The target was a putative polyhydroxyalkanoic acid system protein from Atopomonas: MAIRIERDHALGLDEARNRAEQLAAKLAQKFDVRYRWEGNTLQFKRSGVDGKIDVAEHRIALFMSLGLMLAPLAGTIRGEIEKTLDQWLEE

The starting binder was a nanobody (VHH) of 116 residues: EVQLVESGGGLVQAGGSLRLFCAASGFTISDYVTAWLRQAPGKRREWVALILPNGNTFYADSVKDRFTISRDNAKNTVSLQMNSLKPEDTAIYFCARPKGLDDHLWGQGTQVTVSS

Structure prediction before any mutation:
């Protein structure tokens, strides 16, 4: 099961990185995932989850692959990500 | 030996309640995602509820607000409290944990039958 979400933004790289980390922290708290930065990419590293958030000057792209046990949460996870990105990118 | 054993199923009238138990042996249940799934006659096995190692819980829309999943780490068990039962809740209920990325460890299941 894969989640792919992309958005354009006008925040600039530094603010987009801050917002991406806030999203990653929400996902970590709610869905028990962990993350770390590799350059401008947040990598999610957890059993049952493999994913990343690529942050660029004018675009943010999220990819997440869910293992069999977490696949039922794909809609909930997608909804949380979309809501958060829409709220932040509307500011 | 790594094992999950379900119990607590039975026959109940619509509107009634049951509590199911999932006992783990050979591993610590709080180290894994634990899920309840069910399979009604002639249907695919469907997800019901899950509890994450951090304690957060999630439910299928069809059982939300009626079912509660919980974990007792001291007894190494997960339970499913099922309230306001409906005939469509009739199924074999299984608990499961991950077994690698693409598979589950299952118990044998426990039958729940809800009569109208």
């Amino acid at each position: 099961m894969a989640i792919r979400i992309e958005r354009d933004h006008a925040l600039g790289l530094d603010e987009a990185r801050n917002r991406a980390e806030q999203l990653a922290a929400k996902l970590a708290q709610k869905f028990d995932v962990r993350y770390r930065w590799e350059g401008n990419t947040l990598q999610f590293k957890r059993s049952g989850v493999d994913g990343k958030i690529d942050v660029a000057e004018h675009r943010i792209a999220l990819f997440m692959s869910l293992g069999l046990m977490l696949a039922p949460l794909a809609g909930t996870i997608r909804g949380e990500i979309e809501k958060t990105l829409d709220q932040w990118l509307e500011e | 030996e790594v094992q999950l054993v379900e119990s607590g199923g039975g026959l109940v009238q619509a509107g009634g309640s049951l509590r199911l138990f999932c006992a783990a042996s050979g591993f610590t249940i709080s180290d894994y995602v634990t899920a309840w799934l069910r399979q009604a006659p002639g249907k695919r096995r469907e997800w019901v509820a899950l509890i994450l190692p951090n304690g957060n819980t999630f439910y299928a829309d069809s059982v939300k607000d009626r079912f509660t999943i919980s974990r007792d780490n001291a007894k190494n068990t997960v339970s499913l409290q099922m309230n306001s039962l409906k005939p469509e809740d009739t199924a074999i209920y299984f608990c499961a944990r991950p077994k690698g990325l693409d598979d589950h460890l299952w118990g044998q299941g426990t039958q729940v039958t809800v009569s109208s």

Residues were numbered sequentially along each chain, without an antibody numbering scheme. Nothing here rests on a binding measurement; every structure and outcome was predicted.

The site on the target had a hydrophobic middle, formed by the helical residues L68, M69, L70 and P72 and the loop residue L73. One flank held Q29, K30 and F31 at the end of a helix, followed by D32. The other consisted of strand and loop residues, R46 to D50 and S65 to G67.

In the starting complex, the binder's CDR2 covered the helical flank, with L52, N54, N56 and F58 against target residues Q29 to D32. In the middle, binder W47 met target P72, binder L50 and F58 met target L73, and binder V33, P98 and H104 gathered around target M69. From CDR3, L101 reached toward the other flank. Each variant was made from, and compared with, the best design so far, called the baseline. All mutations were in the binder.

P98L weakened predicted binding and was dropped. The CDR3 proline had rested against target M69, but the leucine variant could not be placed on the target with confidence. Leucine is ordinarily a good partner for methionine, so hydrophobicity alone was apparently not enough here.

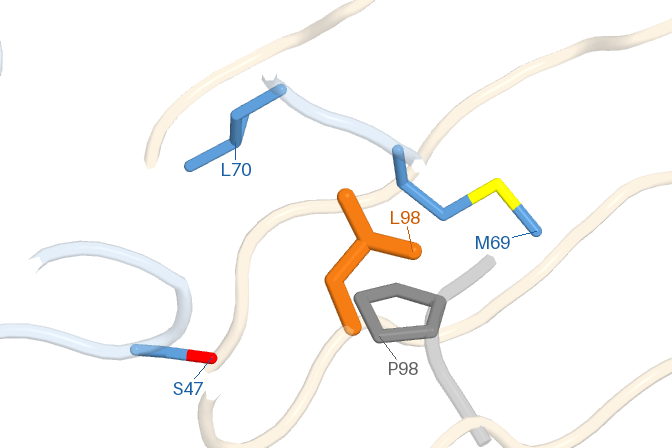
P98L beside target S47, M69 and L70, with the old side chain in gray, the new one in orange and target residues in blue. Dashes in these pictures mark polar contacts in a single prediction; the text counts only contacts that most of the models share.

With N54Q, predicted binding was also weaker. Binder N54 had hydrogen-bonded to the backbone of target Q29 and packed against target D32. Glutamine carries the same amide one methylene farther out, which may have spoiled that geometry, although the variant gave no reliable pose in which to check.

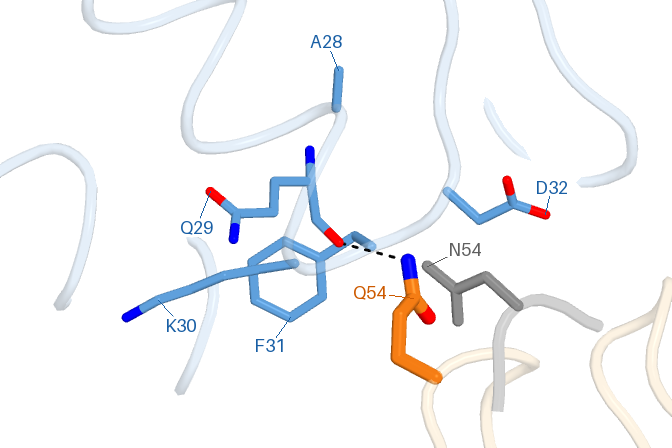
N54Q with the target stretch from A28 to D32.

L52K+N56S made predicted binding far weaker. Binder L52 had lain against target F31 and D32, while binder N56 had hydrogen-bonded to the backbone of target Q29 and K30. No dependable arrangement emerged for the variant. Lysine brought a charge to a position beside an aromatic ring, and serine may have been too short for the hydrogen bonds, but the two effects could not be separated.

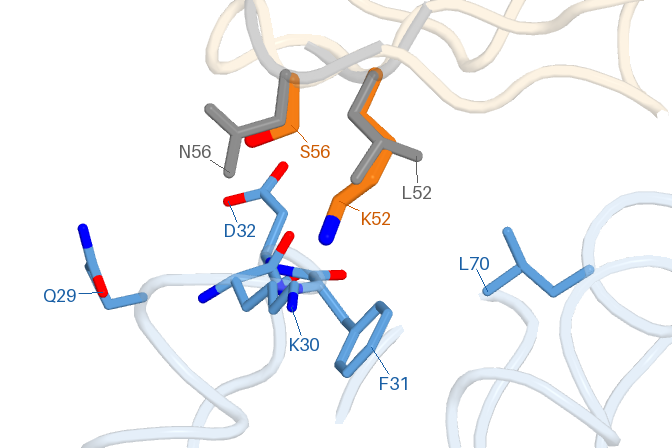
L52K+N56S laid onto the baseline's pose, with target Q29 to D32 and L70.

L101F gave stronger predicted binding and became the baseline. Leucine had contacted target G48 and G67, with its backbone hydrogen-bonded to that of target L68. Phenylalanine kept all of this and also reached target V49, S65 and L66. Because glycine has no side chain, it leaves the peptide backbone accessible, and a flat ring probably covered this surface better than a branched aliphatic group.

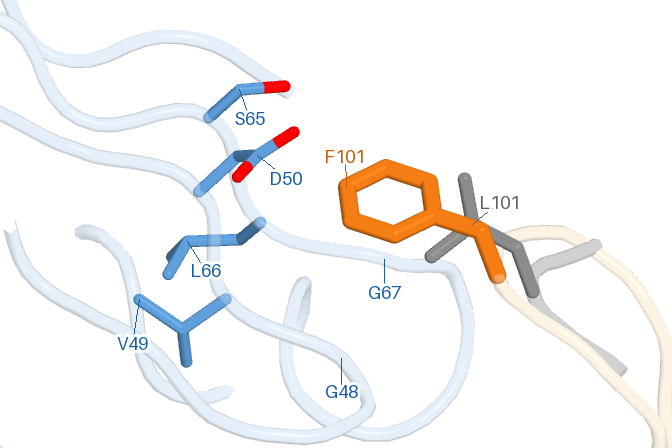
L101F with target G48 to D50 and S65 to G67.

Against this new baseline, N56G+F101M was predicted to bind more weakly. Glycine lost the hydrogen bonds to target Q29 and K30 and made no lasting contact in their place. Methionine retained target G48, S65 and G67 and the backbone bond to L68, but gave up V49 and L66. Both flanks thus lost contacts, and either mutation could have been responsible.

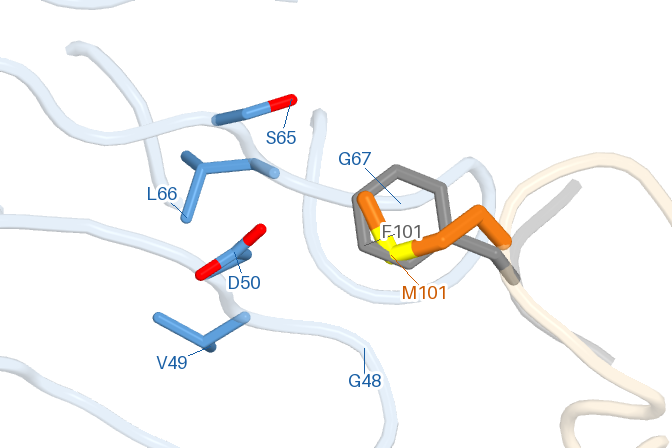
F101M, one mutation of the pair, with target G48 to D50 and S65 to G67.

F101P weakened predicted binding as well. In place of the ring's broad packing, proline only grazed target G67 and L68, and the backbone hydrogen bond was gone. Proline has no backbone NH and restricts the shape of a loop, either of which could have disrupted that bond.

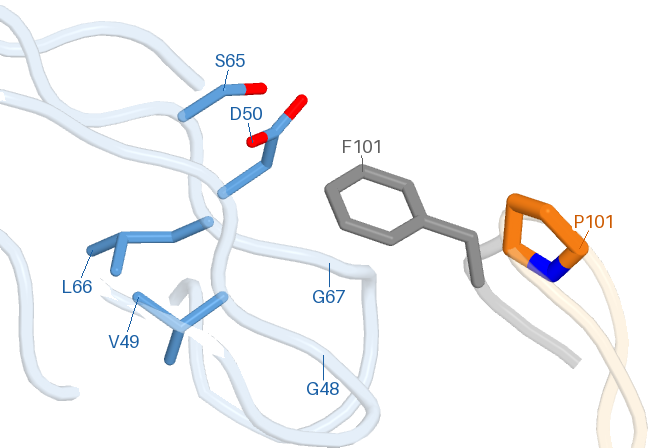
F101P shown against target G48 to D50 and S65 to G67.

D103Y left predicted binding about the same, so the baseline stood. Neither aspartate nor tyrosine held a consistent contact with the target. Belonging to CDR3 did not make this residue part of the interface, which probably explained why so large a chemical change mattered so little.

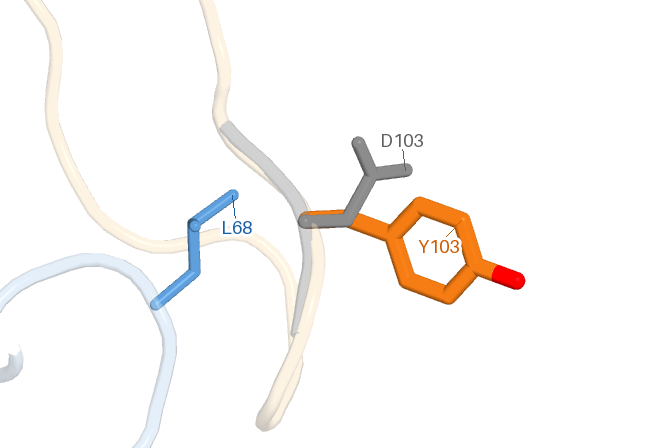
D103Y with target L68.

For N56G+F101Y, predicted binding was far weaker. The baseline had hydrogen bonds from binder N56 to target Q29 and K30, and ring packing around target G48 and G67, whereas the variant's placement was uncertain. It fared worse than N56G+F101M, suggesting that tyrosine suited position 101 less than methionine did, at least alongside G56. Its hydroxyl may have lacked room or a partner, but this variant did not test F101Y alone.

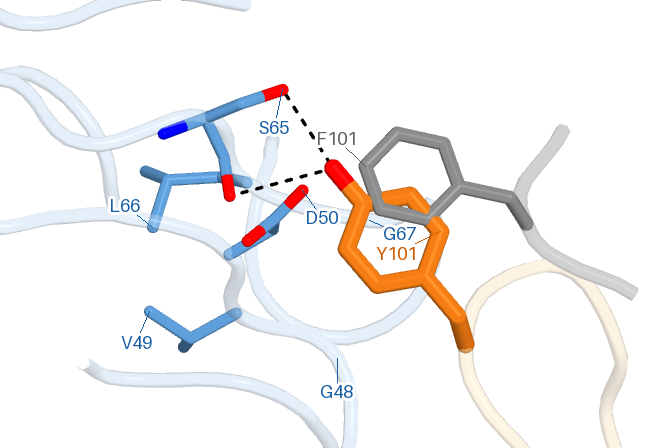
F101Y, one mutation of the pair, with target G48 to D50 and S65 to G67.

L52M+P98F also brought a large loss in predicted binding. Binder M52 kept target F31 but exchanged D32 for L70. Binder F98 still packed against target M69, while binder V33 no longer did, perhaps displaced by the ring. New contacts appeared between binder F58 and target K30, the backbone of binder G100 and target S47, and binder F101 and target D50. These scattered changes suggested a shifted interface whose extra contacts did not amount to a better fit. Neither mutation could be singled out.

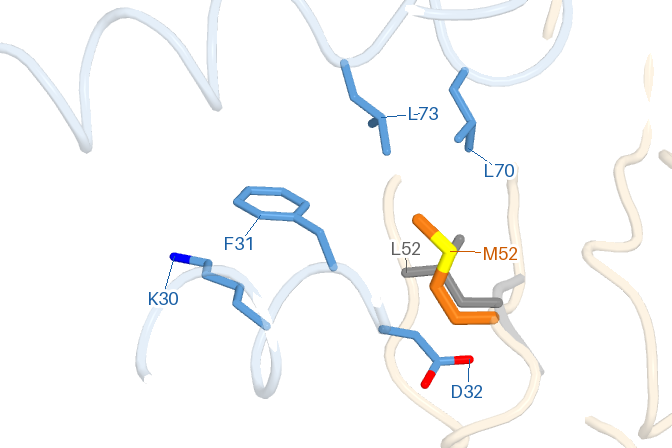
L52M, one mutation of the pair, with target K30, F31, D32, L70 and L73.

F101I made predicted binding weaker. Isoleucine preserved the backbone hydrogen bond to target L68 but lost the packing against target G48, V49 and S65 to G67. It branches close to its own backbone and probably could not reach across the surface that the ring had covered. The backbone bond alone did not appear to be enough.

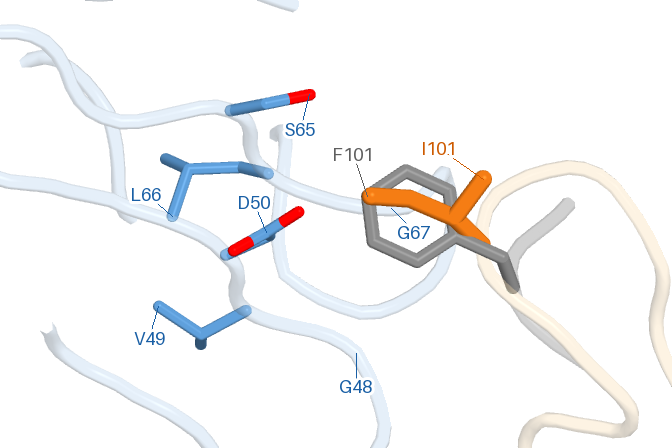
F101I with target G48 to D50 and S65 to G67.

The A35L variant had weaker predicted binding. Alanine in CDR1 had only brushed target M69, and leucine packed against it more fully. However, binder V33 lost its own contact with that methionine, and binder F101 lost its backbone bond to target L68. The added bulk seemed to push the partners out of alignment, so improving one contact came at the expense of others.

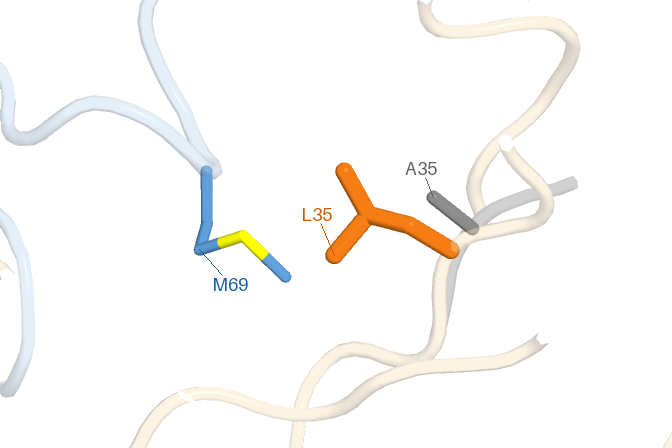
A35L beside target M69.

With D103E, predicted binding was essentially unchanged, and the mutation was not kept. Aspartate had made no persistent contact, and the longer glutamate only just reached target L68. Elsewhere, binder W47 picked up a contact with target L73, to no evident benefit. As with tyrosine, the result suggested a tolerant position at the edge of the interface.

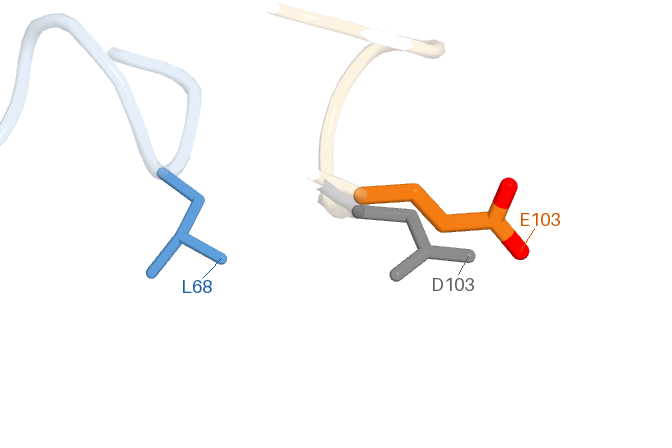
D103E with target L68.

N56Q left predicted binding far weaker. Glutamine lay against target K30 but made neither of asparagine's hydrogen bonds to the backbone of target Q29 and K30. The losses spread: binder N54 lost a backbone hydrogen bond to target D32, and binder F101 lost its bond to target L68. Hydrogen bonds demand particular distances and angles, and a backbone partner has little freedom to follow a displaced amide. As at position 54, one extra methylene was apparently too much.

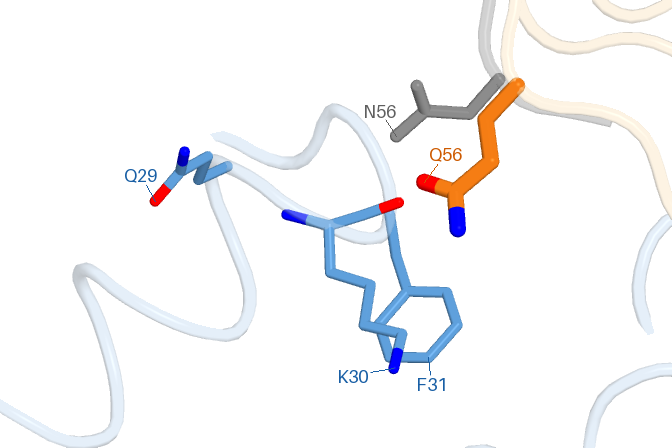
N56Q with target Q29, K30 and F31.

For L50P, the prediction was weaker binding. Leucine had rested against target L73 in the hydrophobic middle of the site, while proline held no regular contact. The loss of that nonpolar packing was a likely cause, and proline may also have strained the binder's backbone at the start of CDR2.

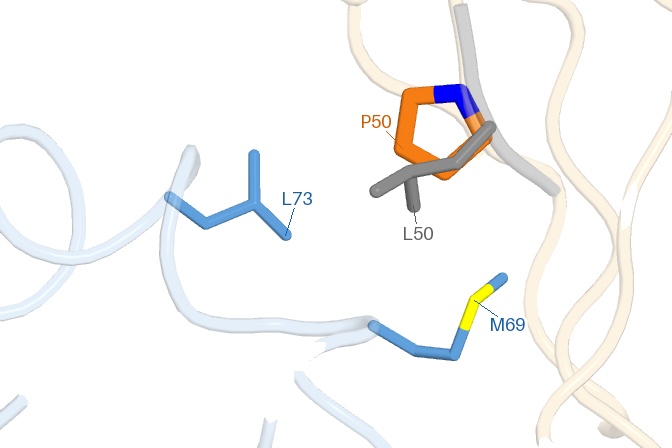
L50P with target M69 and L73.

L52I was predicted to bind far more weakly. Leucine had packed against target F31 and D32, but the isoleucine variant had no well-defined position on the target. The two residues are isomers of similar hydrophobicity, so the result pointed to shape, perhaps a poorly accommodated branch next to the backbone. It also showed that a change at position 52 could be costly by itself, although it did not settle the cause in either earlier pair that altered L52.

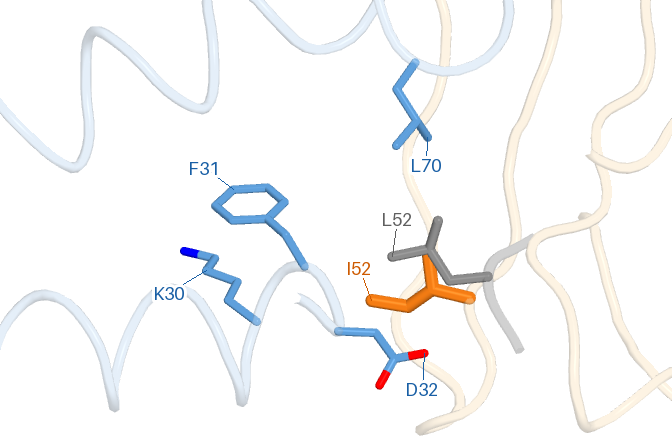
L52I with target K30, F31, D32 and L70.

H104R strengthened predicted binding and joined L101F in the baseline. Histidine had packed against target L68 and M69, and arginine met the same two residues, so the contacts did not explain the gain. Arginine's long aliphatic stem can lie along nonpolar side chains while its charged tip stays in water, but that remained only a possibility here.

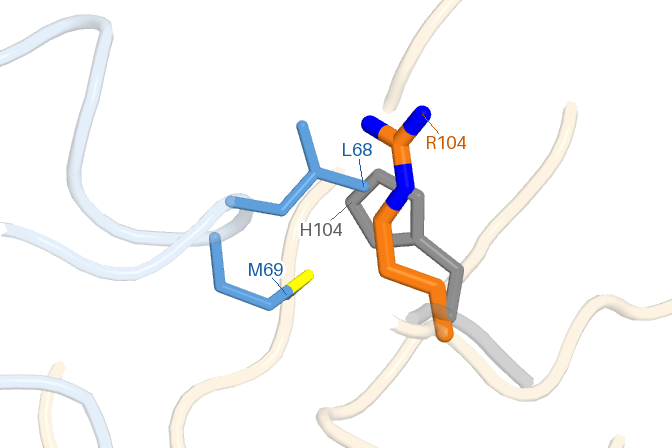
H104R with target L68 and M69.

With P98E+D102N, predicted binding was stronger again, and both mutations were carried forward. Glutamate kept proline's contact with target M69 and added a salt bridge to target R46. At position 102, aspartate had lightly touched target G67 and L68, and asparagine brushed only L68. Binder A96 lost its packing against target M69. The salt bridge was the most plausible source of the gain, and neither leucine nor phenylalanine at position 98 could have formed it. However, D102N removed a negative charge from the loop just as P98E added one, and neither was tested alone, so the credit belonged to the pair.

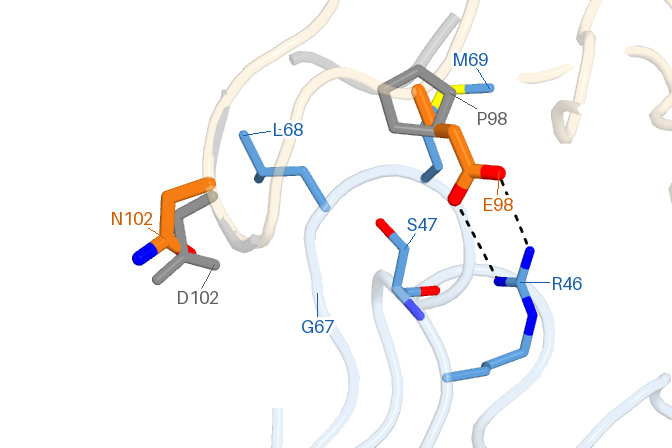
P98E+D102N with target R46, S47, G67, L68 and M69.

On that baseline, F101T made predicted binding far weaker. Threonine kept target V49 and G67 but lost G48, S65, L66 and the backbone bond to L68. Binder E98 exchanged its salt bridge for a backbone hydrogen bond to target S47, and binder R104 left target M69. New packing of binder P53 against target R46, and of binder A96 against target M69, did not compensate. A small polar side chain probably could not anchor the loop as the ring had, allowing its neighbours to shift.

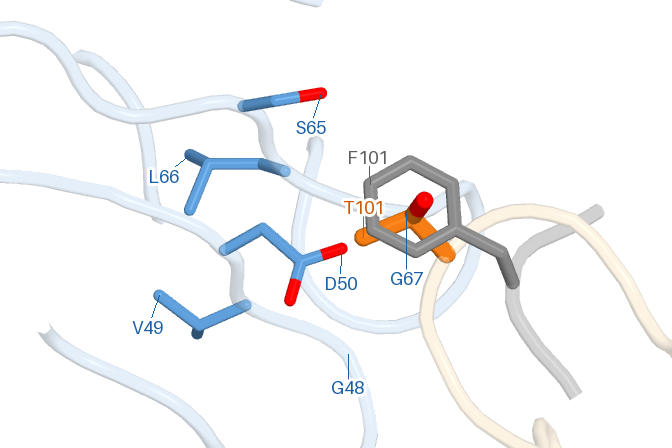
F101T with target G48 to D50 and S65 to G67.

The best design overall therefore carried P98E+L101F+D102N+H104R. Its interface was modelled with confidence, and its predicted binding was far stronger than that of the starting nanobody.

Its sequence was: EVQLVESGGGLVQAGGSLRLFCAASGFTISDYVTAWLRQAPGKRREWVALILPNGNTFYADSVKDRFTISRDNAKNTVSLQMNSLKPEDTAIYFCAREKGFNDRLWGQGTQVTVSS

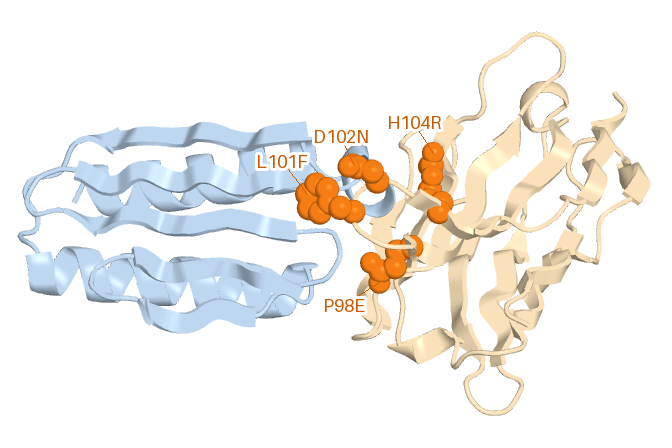
The whole final complex, with the target in pale blue, the binder in pale orange and the side chains changed by P98E+L101F+D102N+H104R as orange spheres.

Taken together, the predictions favored a binder that covered the hydrophobic middle and fitted both flanks closely. On the strand flank, they favored phenylalanine at binder position 101, with its ring over target G48, V49 and S65 to G67 and its backbone bonded to target L68. Leucine, isoleucine, proline and threonine all did worse there, as did the pairs containing methionine or tyrosine. Nearby, the preferred binder residues were arginine at 104, against target M69, and glutamate at 98, facing target R46, in combination with asparagine at 102. Position 103 tolerated both replacements tried.

On the helical flank, the predictions favored the original CDR2: leucine at 52 against target F31, and short asparagine amides at 54 and 56 bonded to the target backbone around Q29 and K30. In the middle, they favored leucine at 50 against target L73 and a small alanine at 35 beside target M69. Binder V33, W47 and F58 completed that nonpolar cover but were never varied. The changes to avoid were added bulk at 35, proline at 50 or 101, a large nonpolar group at 98, and seemingly conservative swaps that altered side-chain length or branching at 52, 54 and 56.